Scientist: The target is vertebrate LYR motif-containing protein 2, possibly just one domain of it, and the binder is a 64-residue minibinder.

Target sequence: MAANGRTLTAAALTLRQFLHRQKVLTLYRKILRAIYQMPNEADQLYLKKWARQEFKQNKNATDPDTVRMMLTHGNLQLQELEKMLRLAK

Starting binder sequence: MKVPTKEEKKESLKKLMKVGSPEQKATLKEFQKKDPDLKIASLYNILIVIINMVKEEEKELENQ

This is the structural model for those sequences.
């Protein structure tokens, strides 16, 4: 670890957090789009409120490894959900 | 309609641990180790809930 400067480490963490927040926001927007496709309006309202609450929690998250795990597994499940919703059309 | 409380979210996750796929169960256990309050994994959790709700709808249509 040749470059152990506080400035380099802090800058890398800030960039990582910014990129993770953008990916979390993208995942959140796709989740909202999937919720709008559900036929039951009461389910839509319930799920939209829940998703907003969870998005607020995730944007404050600081553990980059756990955020990466959530994004990886979340995007895989979203791909499955999008496939299921397309077939249920 | 009320937003789920912390306890209600935990109960939903316990139910998912019963009916989820082996991959989903393993993923939830990993998140519980790193994030016992599930603050970071929360978008994953709601995705799994939505998927189960869609699966239940598919079962209902097949029974018609």
């Amino acid at each position: 670890m040749a470059a152990n400067g506080r400035t380099l480490t802090a800058a890398a963490l800030t960039l990582r957090q910014f990129l993770h927040r953008q990916k979390v926001l993208t995942l959140y927007r796709k989740i909202l789009r999937a919720i709008y496709q559900m036929p039951n309006e009461a389910d839509q309202l319930y799920l939209k409120k829940w998703a907003r609450q969870e998005f607020k929690q995730n944007k404050n998250a600081t553990d980059p490894d756990t955020v990466r795990m959530m994004l990886t597994h979340g995007n895989l499940q979203l791909q499955e959900l999008e496939k299921m919703l397309r077939l249920a059309k | 309609m009320k937003v789920p409380t912390k306890e209600e979210k935990k109960e939903s996750l316990k139910k998912l641990m019963k009916v989820g796929s082996p991959e989903q169960k393993a993923t939830l256990k990993e998140f519980q180790k790193k994030d016992p309050d599930l603050k970071i994994a929360s978008l994953y959790n709601i995705l799994i809930v939505i998927i189960n709700m869609v699966k239940e709808e598919e079962k209902e249509l097949e029974n018609q």

Where do they meet?

Colleague: On a mostly helical site, where hydrophobic target residues such as W50, M70, L81 and M84 lie among polar ones such as Q53, E54 and Q77. The binder's third helix covers most of it, helped by the other helices and the N-terminal loop. All structures and binding outcomes here are computed, not measured.

Scientist: Which binds more strongly, the starting design or one with I46Y and E57W?

Colleague: The starting design is predicted to. In the binder's third helix, I46 rests against target W50 and A51, and E57 against target P39. The bulky aromatic replacements may not fit, but the variant has no reliable pose to show which is responsible.

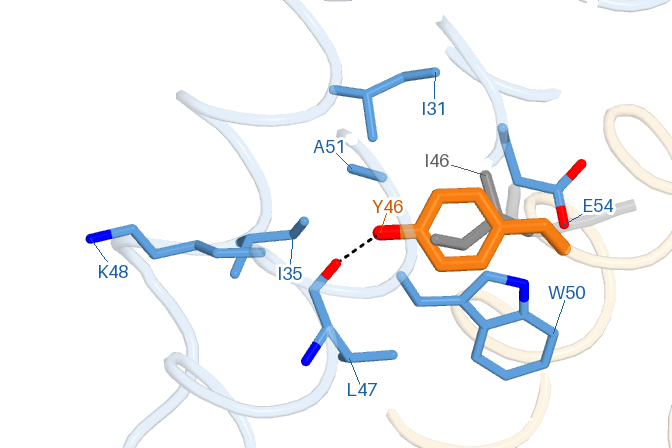
I46Y, with the old side chain gray, the new one orange, and target residues including W50 and A51 blue. In every panel, a dashed line is a polar contact in that particular model; the text counts only contacts that most of the models share.

Scientist: Will the target be bound less tightly after L38Y and L43K?

Colleague: Yes, less tightly, by prediction. Binder loop residue L38 only grazes target Q57, whereas L43, in the third helix, nestles among target L27, I31, E54 and M70. The new contacts are uncertain, though burying lysine's charge in that largely hydrophobic patch could be costly.

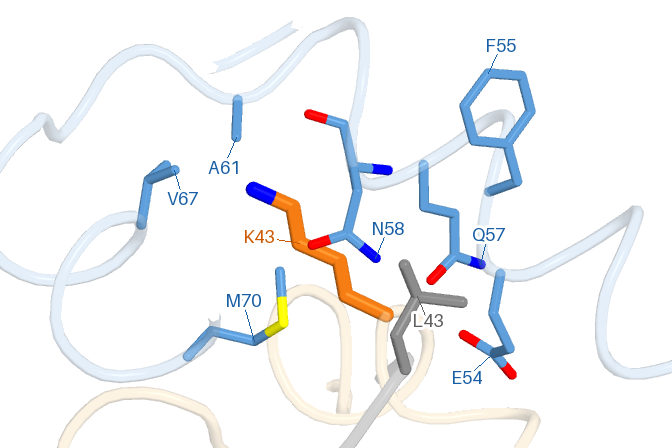
L43K overlaid on the earlier pose, near target E54, F55 and M70.

Scientist: Does L43S alone make the binder stick better?

Colleague: No, predicted binding gets worse. Serine cannot be placed with confidence, but it is small and polar, so it probably gives up leucine's hydrophobic packing.

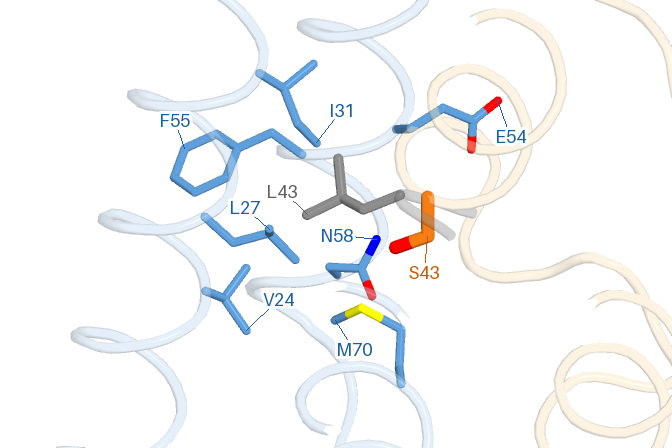
L43S overlaid on the earlier pose, near target L27, I31, E54 and M70.

Scientist: What is the impact of I40Y on binding strength?

Colleague: Computed binding strength decreases. Binder I40, early in the third helix, fits against target A61, T66 and V67. Tyrosine's position is unresolved; its long ring may be too large for that space.

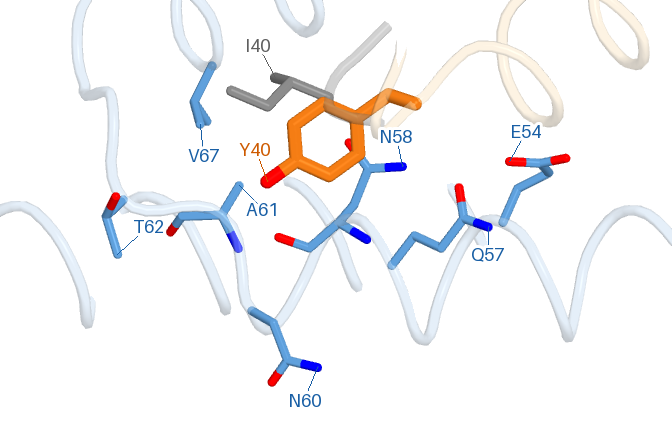
I40Y overlaid on the earlier pose, near target N58, A61 and V67.

Scientist: Will K34A with Y44H let the binder engage the target more strongly?

Colleague: No, less strongly in the model. Binder K34, in the second helix, touches target M69, and Y44, in the third, lies against target H73 and Q77. Both replacements are smaller and may cover less surface, but there is no dependable structure, and their effects cannot be separated.

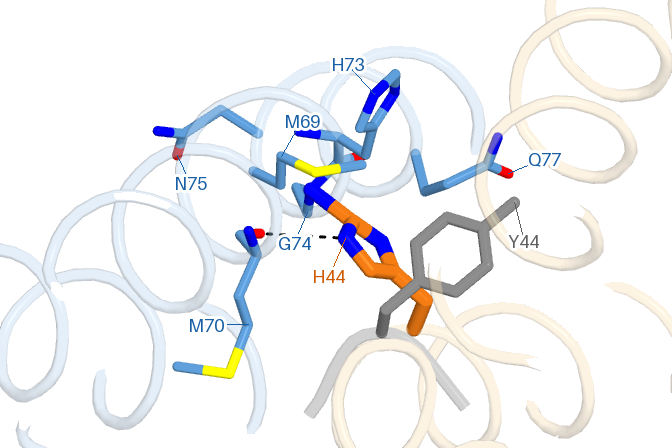
Y44H beside target M70, H73 and Q77.

Scientist: Does T27H make the association less stable?

Colleague: Yes, it is expected to be less stable. Binder T27, in the second helix, sits against target H73. Where histidine would settle is unclear, but its ring may crowd a spot that suits compact threonine.

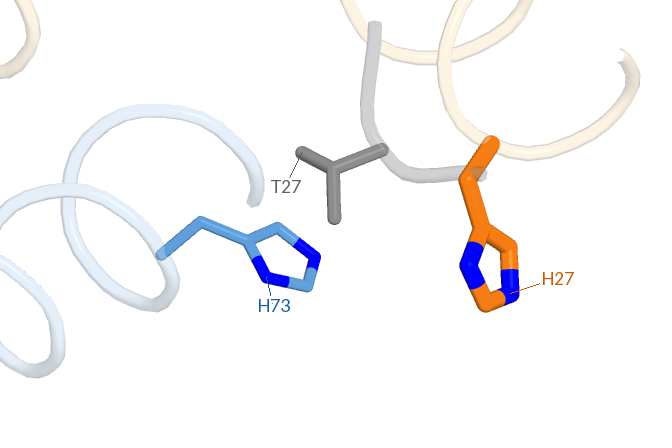
T27H overlaid on the earlier pose, beside target H73.

Scientist: How does E58I rank against the best design so far?

Colleague: They look about equivalent in the predictions, so the starting design stays. Binder E58, late in the third helix, only brushes target M84. Isoleucine's contacts are uncertain, and so marginal a position may have little to lose.

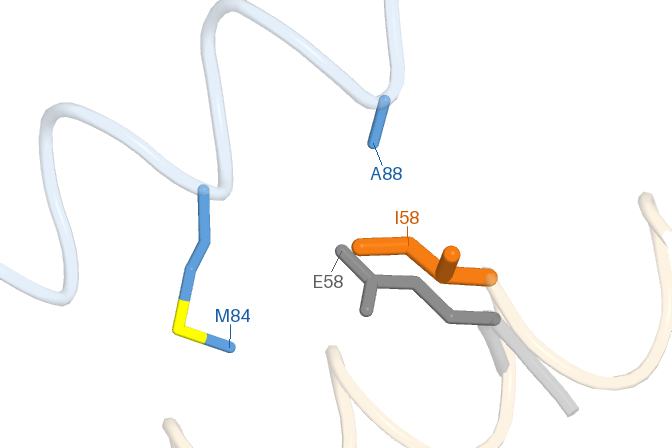
E58I beside target M84 and A88.

Scientist: Is the target held less tightly after Y44E?

Colleague: Yes, the predicted hold is weaker. Glutamate has no trustworthy pose, but it lacks the ring that binder Y44 lays against target H73 and Q77. The design containing Y44H also falls behind, consistent with a preference for tyrosine's broad, uncharged surface.

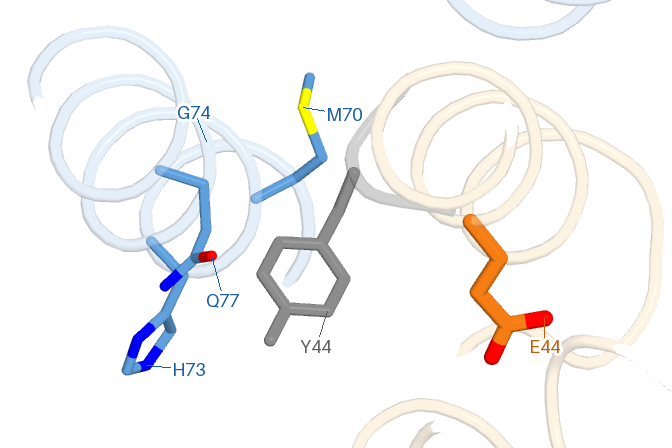
Y44E overlaid on the earlier pose, near target H73 and Q77.

Scientist: Would E23F improve binding?

Colleague: No, it is predicted to make binding worse. Binder E23, in the second helix, hardly reaches target L76, and phenylalanine's placement is uncertain. The contacts do not explain this loss.

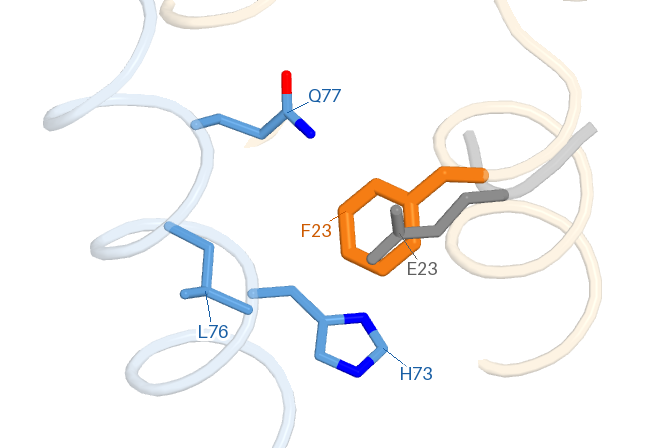
E23F beside target H73, L76 and Q77.

Scientist: How does I50A affect binding strength?

Colleague: Predicted strength increases, making this the best design so far. In the binder's third helix, I50 contacts target I35, L47 and L81, while alanine contacts M38 and L81. Binder I51 gains contact with target E80, binder M53 with target Y46, and binder V54 with target M38, although binder L43 loses target L27. The smaller side chain plausibly lets this stretch of helix settle closer.

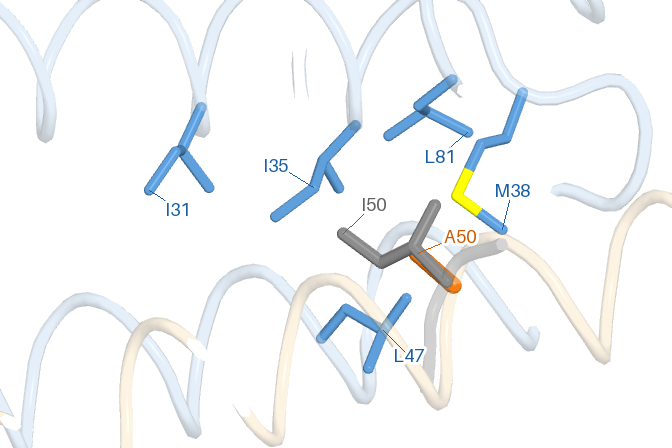
I50A among target I35, M38, L47 and L81.

Scientist: With I50A carried forward, will F31I and I40S strengthen engagement?

Colleague: No, modelled engagement is far weaker. Binder F31, in the second helix, covers target M69 and M70, while binder I40 now meets target V24, T66, V67 and M70. Both mutations remove hydrophobic surface and may loosen this patch, though the resulting arrangement is unknown.

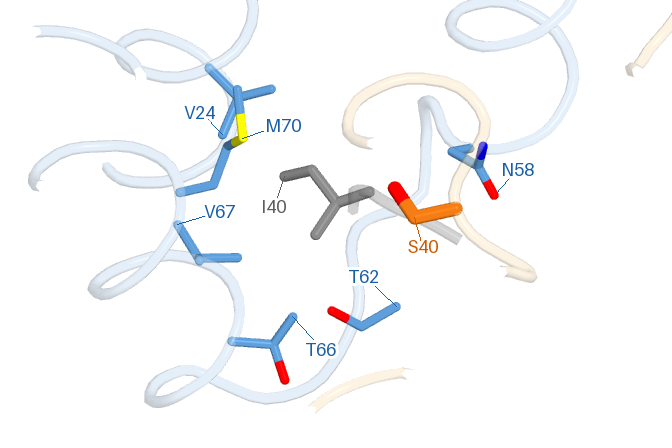
I40S overlaid on the earlier pose, near target V24, T66, V67 and M70.

Scientist: Do K2E and P4V destabilize the association?

Colleague: No, it is predicted to become far more stable, and both join I50A in the best design so far. In the binder's N-terminal loop, position 2 trades a faint contact with target Y46 for one with Q53. Binder V4 keeps proline's packing against target Y46 and W50 and adds a backbone hydrogen bond to target Q53. Valine has the backbone NH that proline lacks, which could explain the gain, but neither mutation is assessed alone.

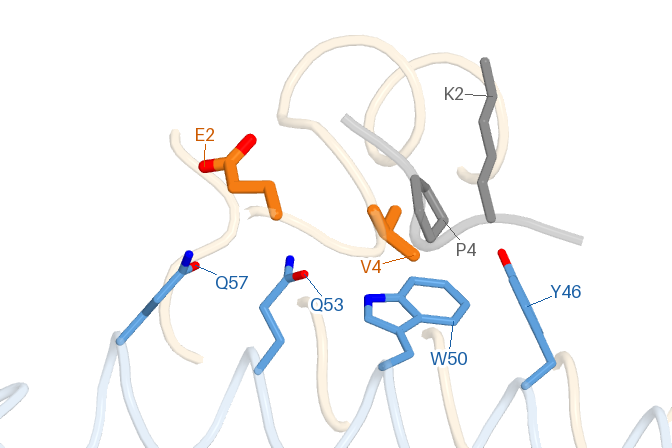
P4V and K2E beside target Y46, W50 and Q53.

Scientist: Which binds more strongly, that design or one adding I51F and E57F?

Colleague: That design, by a large predicted margin. In the third helix, binder I51 fits among target Q77, E80, L81 and M84, and binder E57 touches target P39 and hydrogen-bonds to N40. No convincing pose emerges for the variant, but phenylalanine could crowd the first site, and its side chain cannot hydrogen-bond at the second.

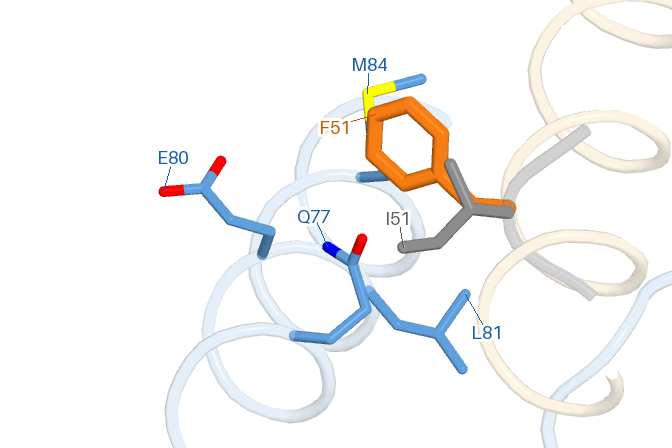
I51F among target Q77, E80, L81 and M84.

Scientist: Will the target be bound less tightly after I40F and A50L?

Colleague: Yes, far less tightly in the model. Binder I40 contacts target A61, T66 and M70, and binder A50 contacts target M38 and L81. The new geometry is unresolved. Excess bulk at either position would agree with the results for I40Y and I50A.

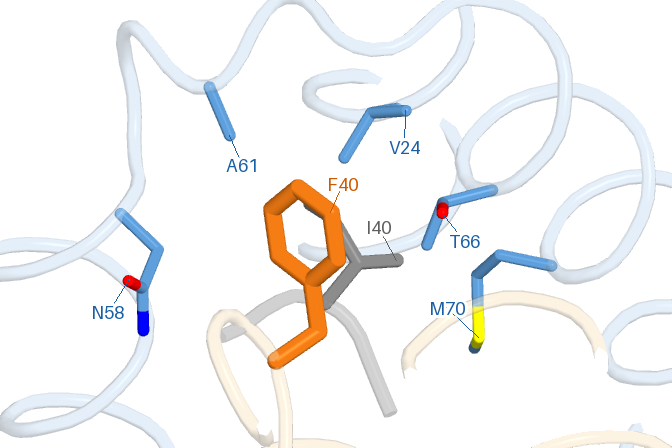
I40F overlaid on the earlier pose, near target A61, T66 and M70.

Scientist: Do K9N and K39Y make the binder stick better?

Colleague: No, predicted binding is much worse. Binder K9, in the first helix, leans on target W50 and forms a salt bridge with E54, which neutral asparagine cannot do. Binder K39, starting the third helix, makes a backbone hydrogen bond to target N58. Tyrosine could keep that in principle, but neither replacement is reliably placed.

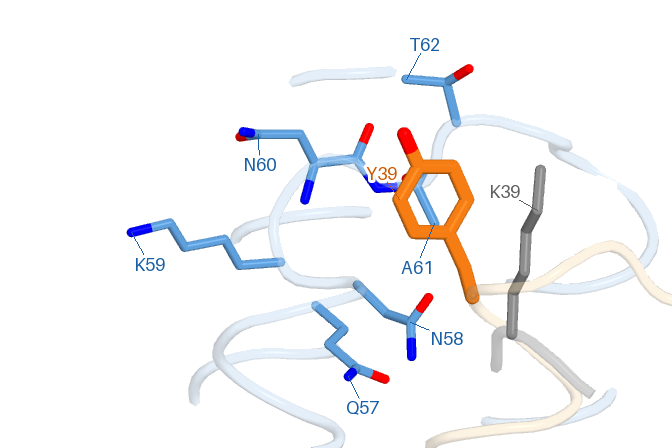
K39Y overlaid on the earlier pose, near target Q57, N58 and A61.

Scientist: What does I46V do to binding strength?

Colleague: Computed strength decreases. Binder I46 touches target W50, A51 and E54; valine keeps W50 and A51 but exchanges E54 for L47. Binder L43 also gains target I31 and A51, so the contacts alone do not explain the decline. Valine, one carbon smaller, may fill the space less well.

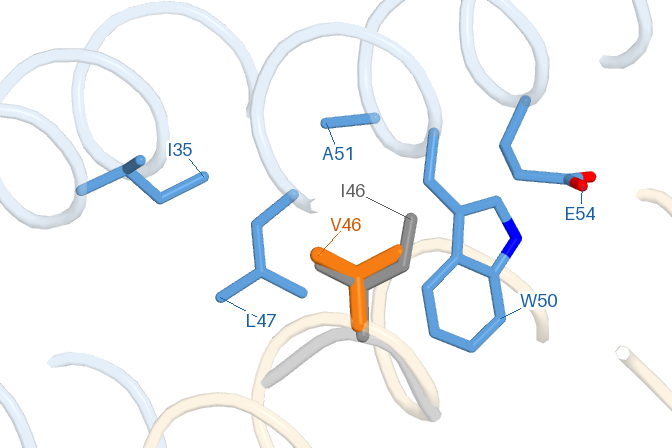
I46V among target L47, W50, A51 and E54.

Scientist: Will K34A with L43K let the binder engage more strongly?

Colleague: No, far less strongly, by prediction. Binder K34 and L43 rest on target M69 and M70 respectively, and their replacements' contacts are undetermined. Disturbed packing on these methionines is a plausible cause. Each mutation also appears in an earlier losing pair, but never alone.

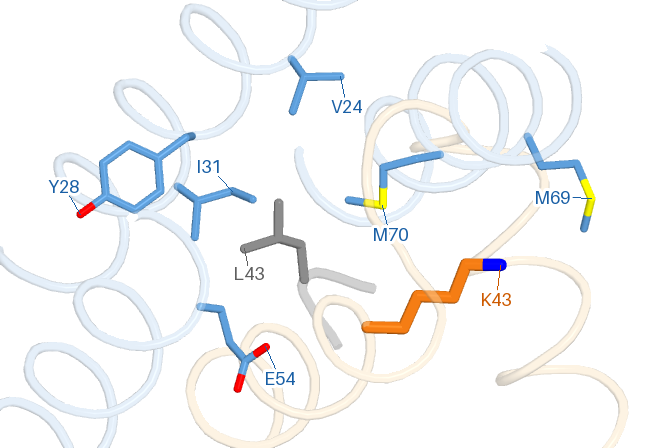
L43K overlaid on the earlier pose, near target I31, E54 and M70.

Scientist: Do S12I and I51V make the association less stable?

Colleague: Yes, expected stability falls sharply. Binder S12, in the first helix, only skims target W50, while binder I51 is surrounded by target Q77, E80, L81 and M84. Valine might leave a gap there, though without a credible pose this pair alone cannot settle the cause.

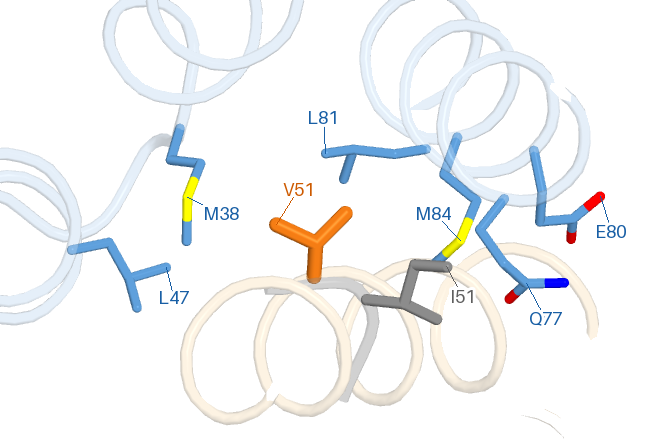
I51V overlaid on the earlier pose, near target Q77, E80, L81 and M84.

Scientist: Rank S12I with L61K against the best design so far. Which binds more strongly?

Colleague: The variant is predicted to, and both mutations are kept. Binder I12 now packs against target W50, offering its ring a hydrophobic surface. Late in the third helix, binder L61 has no lasting target contact, whereas K61 just reaches target A88, and binder E58 gains packing on A88 too. Neither mutation is isolated, but the result points to I51V as the likelier liability in the previous design.

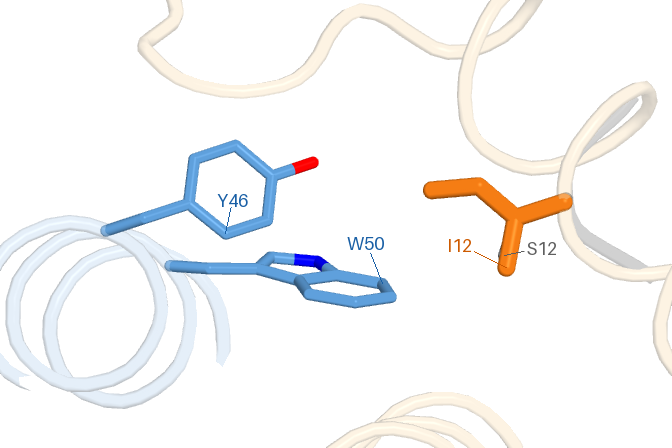
S12I beside target Y46 and W50.

Scientist: Which design is best overall?

Colleague: The one carrying K2E, P4V, S12I, I50A and L61K. It is predicted to bind far better than the start, with a confidently modelled interface.

Its sequence is: MEVVTKEEKKEILKKLMKVGSPEQKATLKEFQKKDPDLKIASLYNILIVAINMVKEEEKEKENQ

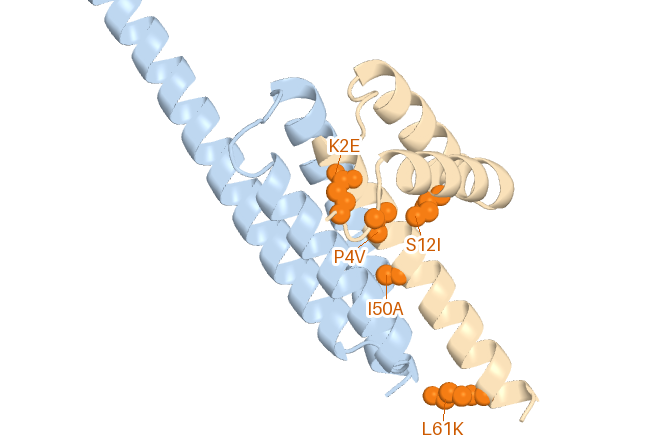
The whole final complex, with the target pale blue, the binder pale orange and side chains that differ from the start as orange spheres.

Scientist: What does this target want from a binder?

Colleague: The predictions favor a third helix with a closely fitted, largely hydrophobic face. Binder I40 and L43 supply aliphatic packing against target M70, binder Y44 lays a ring against target H73 and Q77, and binder I46 and I51 fit beside target W50 and L81 respectively. Binder position 50 does better with small alanine. Binder L47, V49, M53 and V54 extend this face, although no mutation probes them.

Around target W50, the favored designs have hydrophobic side chains at binder positions 4 and 12, a backbone hydrogen bond from V4 to target Q53, and binder K9 paired with target E54. On the binder's second helix, they keep compact T27 against target H73 and aromatic F31 over target M69 and M70.

Among single binder mutations, the predictions disfavor rings at 23, 27 and 40, serine at 43, glutamate at 44 and valine at 46. Less certainly, because the evidence comes from pairs, they argue against a charge at 43, resizing I51, aromatics at 46 or 57, and losing the salt bridge at 9.